The starting design is a nanobody (VHH) directed at a response regulator from Nitrospinaceae.

Target sequence: MTDNRSDGSHKRVLVVDDEDKFRYLAKKNLAMRGFTVDVAEASEEAIAQIYKCNPSVVLLDVMMPGLTGDELVKMITDWRPEIKVIMVTAHLNQEAEEECYRNGAYAYIQKPVDFDKISEMIKEATL

Starting design: EVQLVESGGGLVQAGGSLRLFCAASGFTVSGEFIAWLRQAPGKRREWVALITDDDDTTYADSVKDRFTISRDNAKNTVSLQMNSLKPEDTAIYFCARLGLNTKALWGQGTQVTVSS

Predicted complex (target, then binder):
Amino acid sequence: MTDNRSDGSHKRVLVVDDEDKFRYLAKKNLAMRGFTVDVAEASEEAIAQIYKCNPSVVLLDVMMPGLTGDELVKMITDWRPEIKVIMVTAHLNQEAEEECYRNGAYAYIQKPVDFDKISEMIKEATL
Amino acid sequence: EVQLVESGGGLVQAGGSLRLFCAASGFTVSGEFIAWLRQAPGKRREWVALITDDDDTTYADSVKDRFTISRDNAKNTVSLQMNSLKPEDTAIYFCARLGLNTKALWGQGTQVTVSS
Repeated sequence: MTDNRSDGSHKRVLVVDDEDKFRYLAKKNLAMRGFTVDVAEASEEAIAQIYKCNPSVVLLDVMMPGLTGDELVKMITDWRPEIKVIMVTAHLNQEAEEECYRNGAYAYIQKPVDFDKISEMIKEATL
Repeated sequence: EVQLVESGGGLVQAGGSLRLFCAASGFTVSGEFIAWLRQAPGKRREWVALITDDDDTTYADSVKDRFTISRDNAKNTVSLQMNSLKPEDTAIYFCARLGLNTKALWGQGTQVTVSS
């Protein structure tokens, strides 16, 4: 007997992105694939949600006003190193990608996202 | 009408101590997530310390064991005790109420300058 929720159906994913349409699409698409999805529109808001919801994975926009995504990666890895952070960006940038990995990111991917591929990535990250 | 006001900043010599206060008006700090962040000239804003709604605390690695965040519900304040200060602690320090599903509320900041 395999519990589909142990494969990711009950995994909590937090999506942090200041773009309303992306948050809506990500929540919808990941929930359809069995994940429990919370959203935050800013890095500061995400900290409270991480504490309350204890997500397994954070999808994190690189470019946000205020605290940038790469600083939030650093805060998360300092605070809750078991959380896997997948960086998401509209524009690939090798220097930014290297810094995100240096700060502890699990993966770095470009928008528009393929939610089948991200779902597999989330499952792999949380094995 | 809802606001946070930081105080206690100033000039201090390296190795010294300073205590910052974050005073709330229009709401109570009890049961809130309150953070201290800082921004040095020419640098990105970085987090410093967090106290959660039920008083768990966590700190950035750079200040761990030197800084202590605490809540005083009677005075409606959150404070940051900063010991063993270093020149790299020089920054504007901000407190913020972090919202669950709401935007953060920021103070205006207080300057801390640590001289060698």

Residues are numbered sequentially along each chain, without an antibody numbering scheme. All structures and effects on binding described here are computed, and none has been measured.

The nanobody sits on a mostly helical surface. From CDR1, F33 rests against target A48, Y51 and K52. In CDR2, T52, D54 and D56 gather around target Y51, D53 forms a salt bridge with target K52, and L50 and T58 meet target W79. CDR3 places L98 against target E44 and I47, with L100 and N101 near target Q49. The framework also takes part: its R44 pairs with target D70, W47 lies on target M75 and W106 on target E44, while D61 sits close to the like charge of target D78.

## Mutant 1: position 33

The first edit is F to V at position 33 in CDR1, replacing the ring that contacts target A48, Y51 and K52. The mutant is a poorer predicted binder than the starting design, which remains the running best. V33 finds no consistent partner, and binder T52 loses its hydrogen bond to target Y51. Valine is hydrophobic too, but is probably too short to reach the surface that phenylalanine covers.

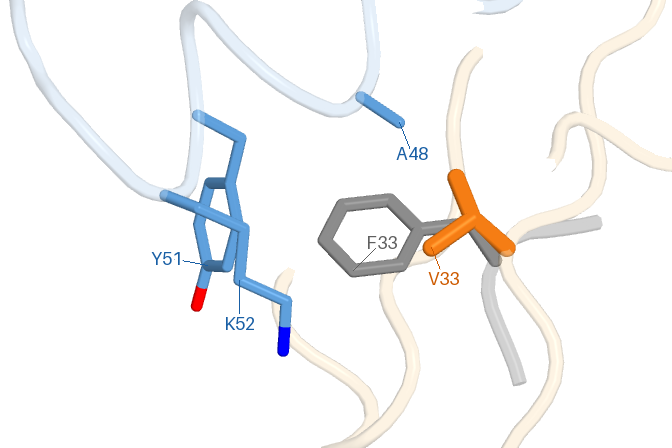
F to V at position 33 beside target A48, Y51 and K52, with the old side chain in gray, the new one in orange and target residues in blue. Here and below, any dashes link polar atoms that lie close in one sampled model; only those that persist from model to model count as bonds in the text.

## Mutant 2: position 98

Binder L98 in CDR3 lies against target E44 and I47. The edit L to I at position 98 is predicted to be neutral and is not kept. Isoleucine meets the same target residues, which suggests that this site accepts different branching when size and nonpolar character are preserved.

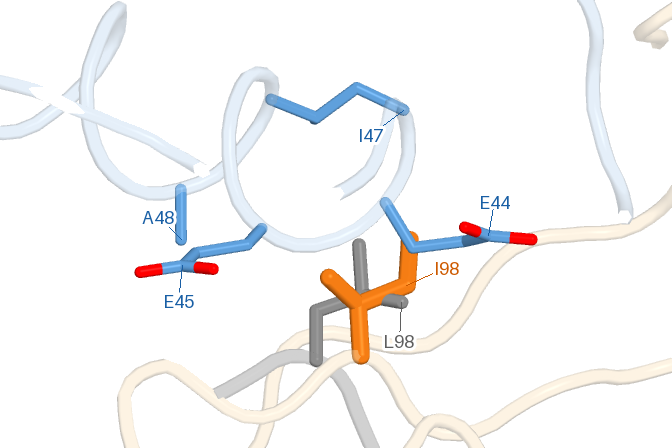
L to I at position 98, with target E44, E45, I47 and A48.

## Mutant 3: position 56

In CDR2, D to F at position 56 puts an aromatic ring in place of an acid that leans on target Y51. This is expected to hurt, and the running best stands. F56 contacts target W79 instead. Binder W47 gains contacts with target L67 and E71, and binder T52 reaches target W79 but loses its hydrogen bond to Y51. Binder F33 and L50 part from target K52 and W79, respectively. The bulky ring may disturb more useful packing than it creates.

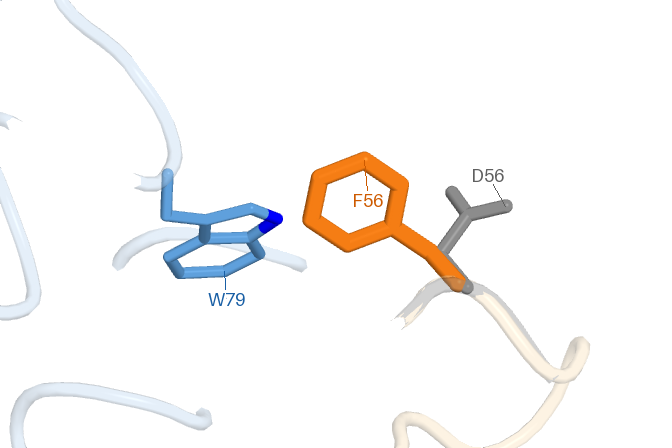
D to F at position 56 near target W79, with the old binder laid onto the new pose.

## Mutant 4: position 58

The CDR2 residue T58 touches target W79, and the edit is T to W at position 58. It is predicted to be tolerated without improving on the running best, so threonine stays. W58 spans target M75 and W79, while the hydrogen bond from binder T52 to target Y51 and the contact of binder L100 with target K52 disappear. The gain and the losses may roughly cancel.

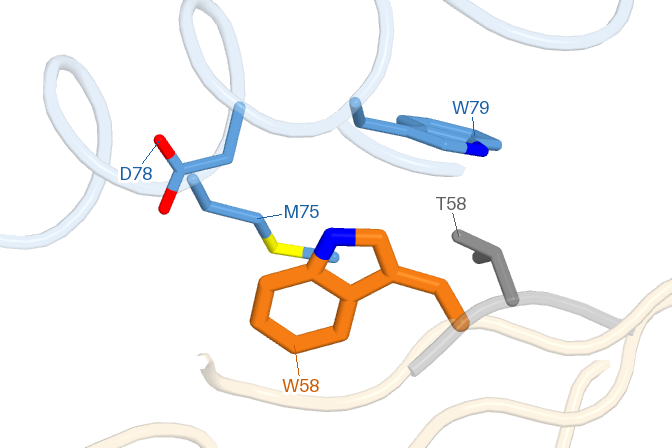
T to W at position 58, with target M75, D78 and W79.

## Mutant 5: position 54

The edit D to F at position 54 removes a CDR2 carboxylate that hydrogen bonds to target Y51. Predicted binding is about unchanged, and the edit is set aside. F54 only grazes the tyrosine, and binder T52 also loses its hydrogen bond there. Elsewhere, framework R44 gains a salt bridge with target E99, which might compensate, although the contacts do not explain how the edit brings this about.

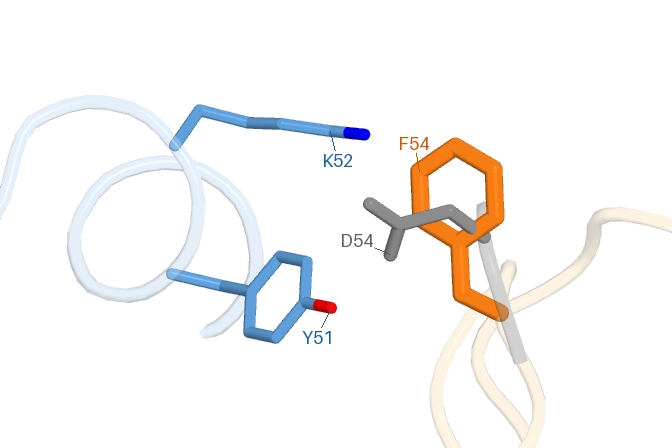
D to F at position 54, with target Y51 and K52.

## Mutant 6: position 99

Binder G99 in CDR3 makes only glancing contact with target E45 and A48. Adding a side chain through G to H at position 99 is predicted to be neutral, and the running best keeps its glycine. Histidine is just as loosely associated with those residues, so the ring apparently finds nothing to engage.

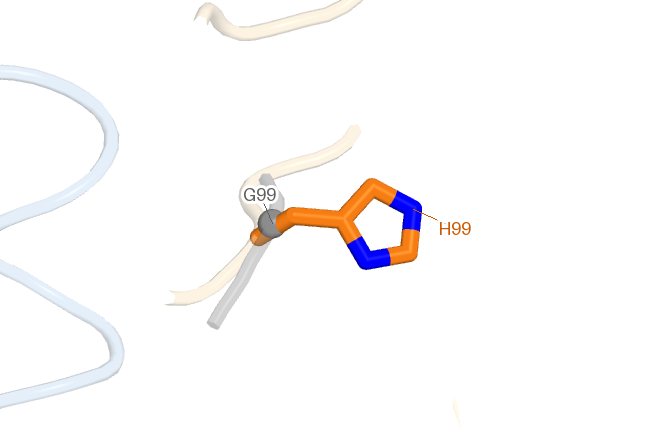
G to H at position 99, with no target residue close enough to be drawn.

## Mutant 7: position 100

Next along CDR3, L to V at position 100 shortens a side chain that lies across target A48, Q49 and K52. The edit is expected neither to help nor to hurt and is not carried forward. V100 retains target A48 and Q49 but no longer reaches K52, and the hydrogen bond between binder T52 and target Y51 is again absent. Neither lost interaction seems essential here.

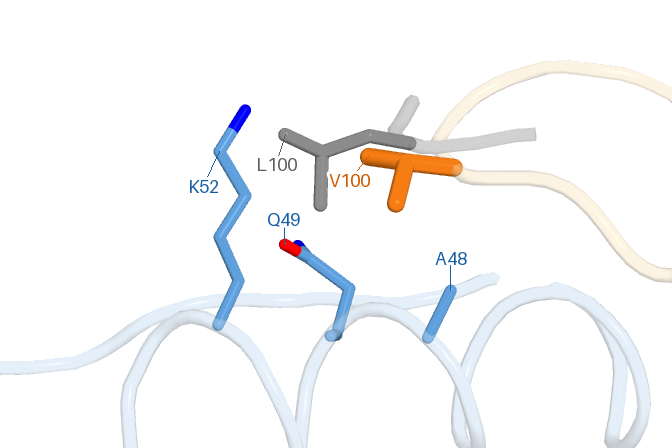
L to V at position 100, with target A48, Q49 and K52.

## Mutant 8: position 98

The edit L to K at position 98 introduces a positive charge where the CDR3 leucine contacts target E44 and I47. It is predicted to be severely damaging, and the running best is unchanged. The mutant cannot be placed reliably on the target, so no new contacts can be described. A plausible explanation is that burying a charge beside target I47 costs far more than pairing with the nearby glutamate could return.

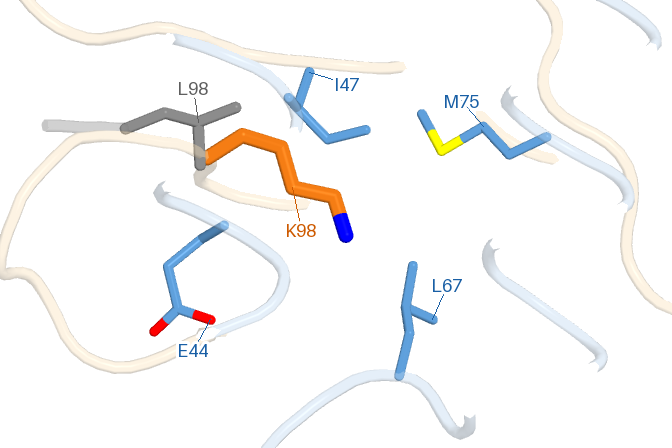
L to K at position 98, with target E44, I47, L67 and M75.

## Mutant 9: position 54

With D to E at position 54, the CDR2 acid that hydrogen bonds to target Y51 grows by one methylene group. The mutant is a better predicted binder and becomes the running best. E54 keeps the hydrogen bond and adds a salt bridge to target K52, probably because the longer chain can reach both partners. In the framework, R45 gains a salt bridge with target E71 and W47 a hydrogen bond to target D78, which may also contribute. Binder L100 loses contact with target K52.

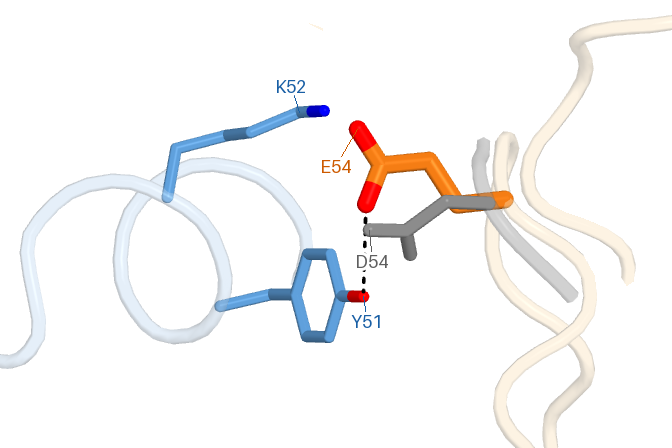
D to E at position 54, with target Y51 and K52.

## Mutant 10: position 56

In the running best, binder D56 both rests on target Y51 and hydrogen bonds to it. The edit D to L at position 56 is predicted to be tolerated, with no advantage, so aspartate is retained. Leucine stays against the tyrosine without the hydrogen bond. Binder R44 gains a salt bridge to target E99 and the backbone of binder A104 a hydrogen bond to target E44, while binder L98 loses target I47. Since phenylalanine here leaves the tyrosine and fares worse, staying in contact with it may matter more than charge.

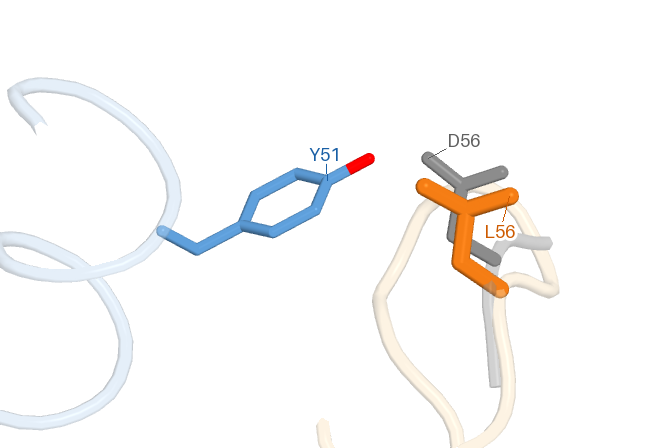
D to L at position 56, with target Y51.

## Mutant 11: position 104

Binder A104 in CDR3 sits against target E44. Enlarging it through A to L at position 104 is predicted to be beneficial, and the edit joins E54 in the running best. L104 still contacts target E44, hydrogen bonds to it through its own backbone, and extends to target G66 in a loop. The larger side chain likely fills spare room between helix and loop, and may steady the CDR3 backbone.

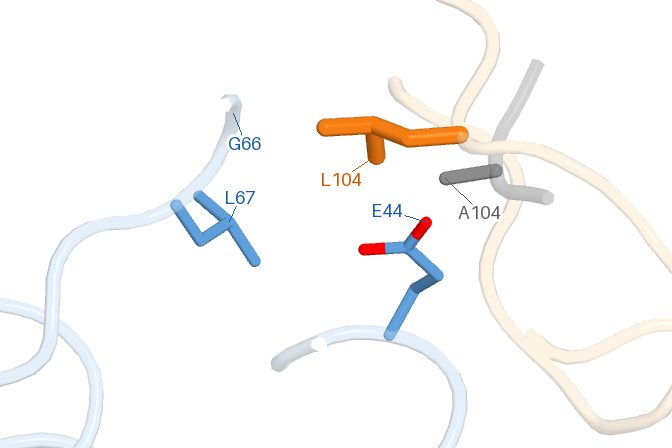
A to L at position 104, with target E44, G66 and L67.

## Mutant 12: position 58

The edit T to G at position 58 removes a CDR2 side chain that touches target W79. This is expected to help, and the mutant takes over as the running best. Glycine itself hardly meets the tryptophan, but binder W47 and T52 now both lie against it, and the backbone of binder D61 hydrogen bonds to target D78. Clearing the position seems to let its neighbors settle onto the target. Bulk is allowed here, as the tryptophan mutant suggests, but brings no comparable benefit.

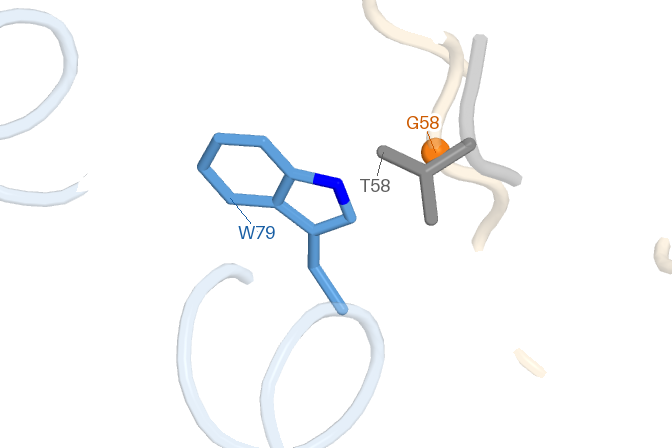
T to G at position 58, with target W79.

## Mutant 13: position 98

In CDR3, L to S at position 98 puts a small polar residue where leucine meets target E44 and I47. The edit is predicted to be deleterious and is dropped. S98 keeps only target E44, and the backbone hydrogen bonds from binder G99 and L104 to that glutamate are lost. Binder L50 also trades target I47 for M75. Taken with the isoleucine and lysine mutants, this suggests that a sizeable nonpolar side chain anchors CDR3 and positions its backbone.

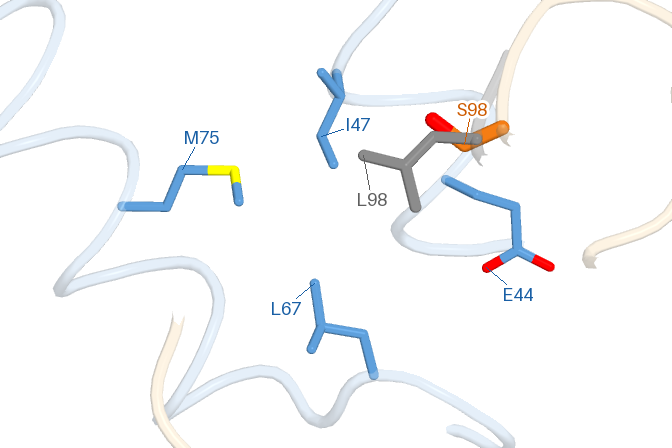
L to S at position 98, with target E44, I47, L67 and M75.

## Mutant 14: position 54

Binder E54 lies against target Y51, hydrogen bonds to it and pairs with target K52. The edit E to I at position 54 gives a poorer predicted binder than the running best, so glutamate stays. Isoleucine preserves the packing but can make neither polar interaction, and binder L100 loses target A48. Glutamate's advantage therefore probably depends on its well-placed carboxylate.

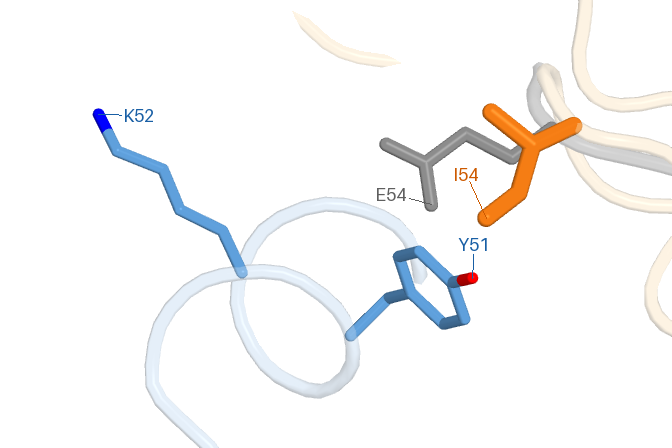
E to I at position 54, with target Y51 and K52.

## Mutant 15: position 50

The edit L to Q at position 50 places an amide where a CDR2 leucine bridges target I47 and W79. It is predicted to be damaging and is not adopted. The binder shifts, with Q50 lying on target M75 and hydrogen bonding to that residue's backbone and to target D78. Binder F33 exchanges target A48 for W79, and framework L37 reaches target E71 and M75. Binder W47, however, loses both target W79 and its hydrogen bond to target D78. The new interactions apparently do not repay the disrupted hydrophobic packing.

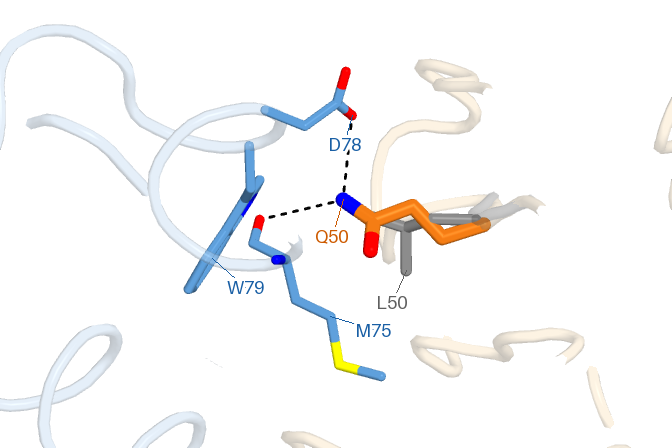
L to Q at position 50 near target M75, D78 and W79, with the old binder laid onto the new pose.

## The final design and the target's preferences

The overall best design combines D to E at position 54, T to G at position 58 and A to L at position 104. It is a far better predicted binder than the starting design, and its interface is modelled with confidence.

Final design: EVQLVESGGGLVQAGGSLRLFCAASGFTVSGEFIAWLRQAPGKRREWVALITDEDDTGYADSVKDRFTISRDNAKNTVSLQMNSLKPEDTAIYFCARLGLNTKLLWGQGTQVTVSS

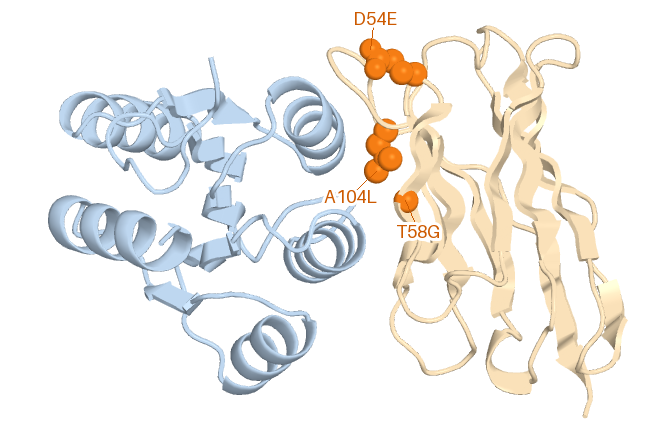
The whole final complex, with the target in pale blue, the binder in pale orange and the side chains that differ from the start as orange spheres.

The predictions favor a binder that covers target I47, A48, Y51 and W79 with nonpolar side chains: an aromatic ring at position 33, leucine at 50, and leucine or isoleucine at 98. Leucine at 104 extends this coverage to target G66, and glycine at 58 appears to let binder W47 and T52 close around target W79. Among the polar contacts, the preferred residue at 54 is glutamate, which reaches both target Y51 and K52. Binder R44, R45 and D53 form modelled salt bridges with target D70, E71 and K52, respectively, although no edit tests them.

Binder positions 99 and 100 accept the alternatives tried, as does 56 when given leucine. The predictions argue against shrinking position 33 to valine, placing a charged or small polar residue at 98, putting glutamine at 50 or phenylalanine at 56, and trading the glutamate at 54 for a nonpolar side chain.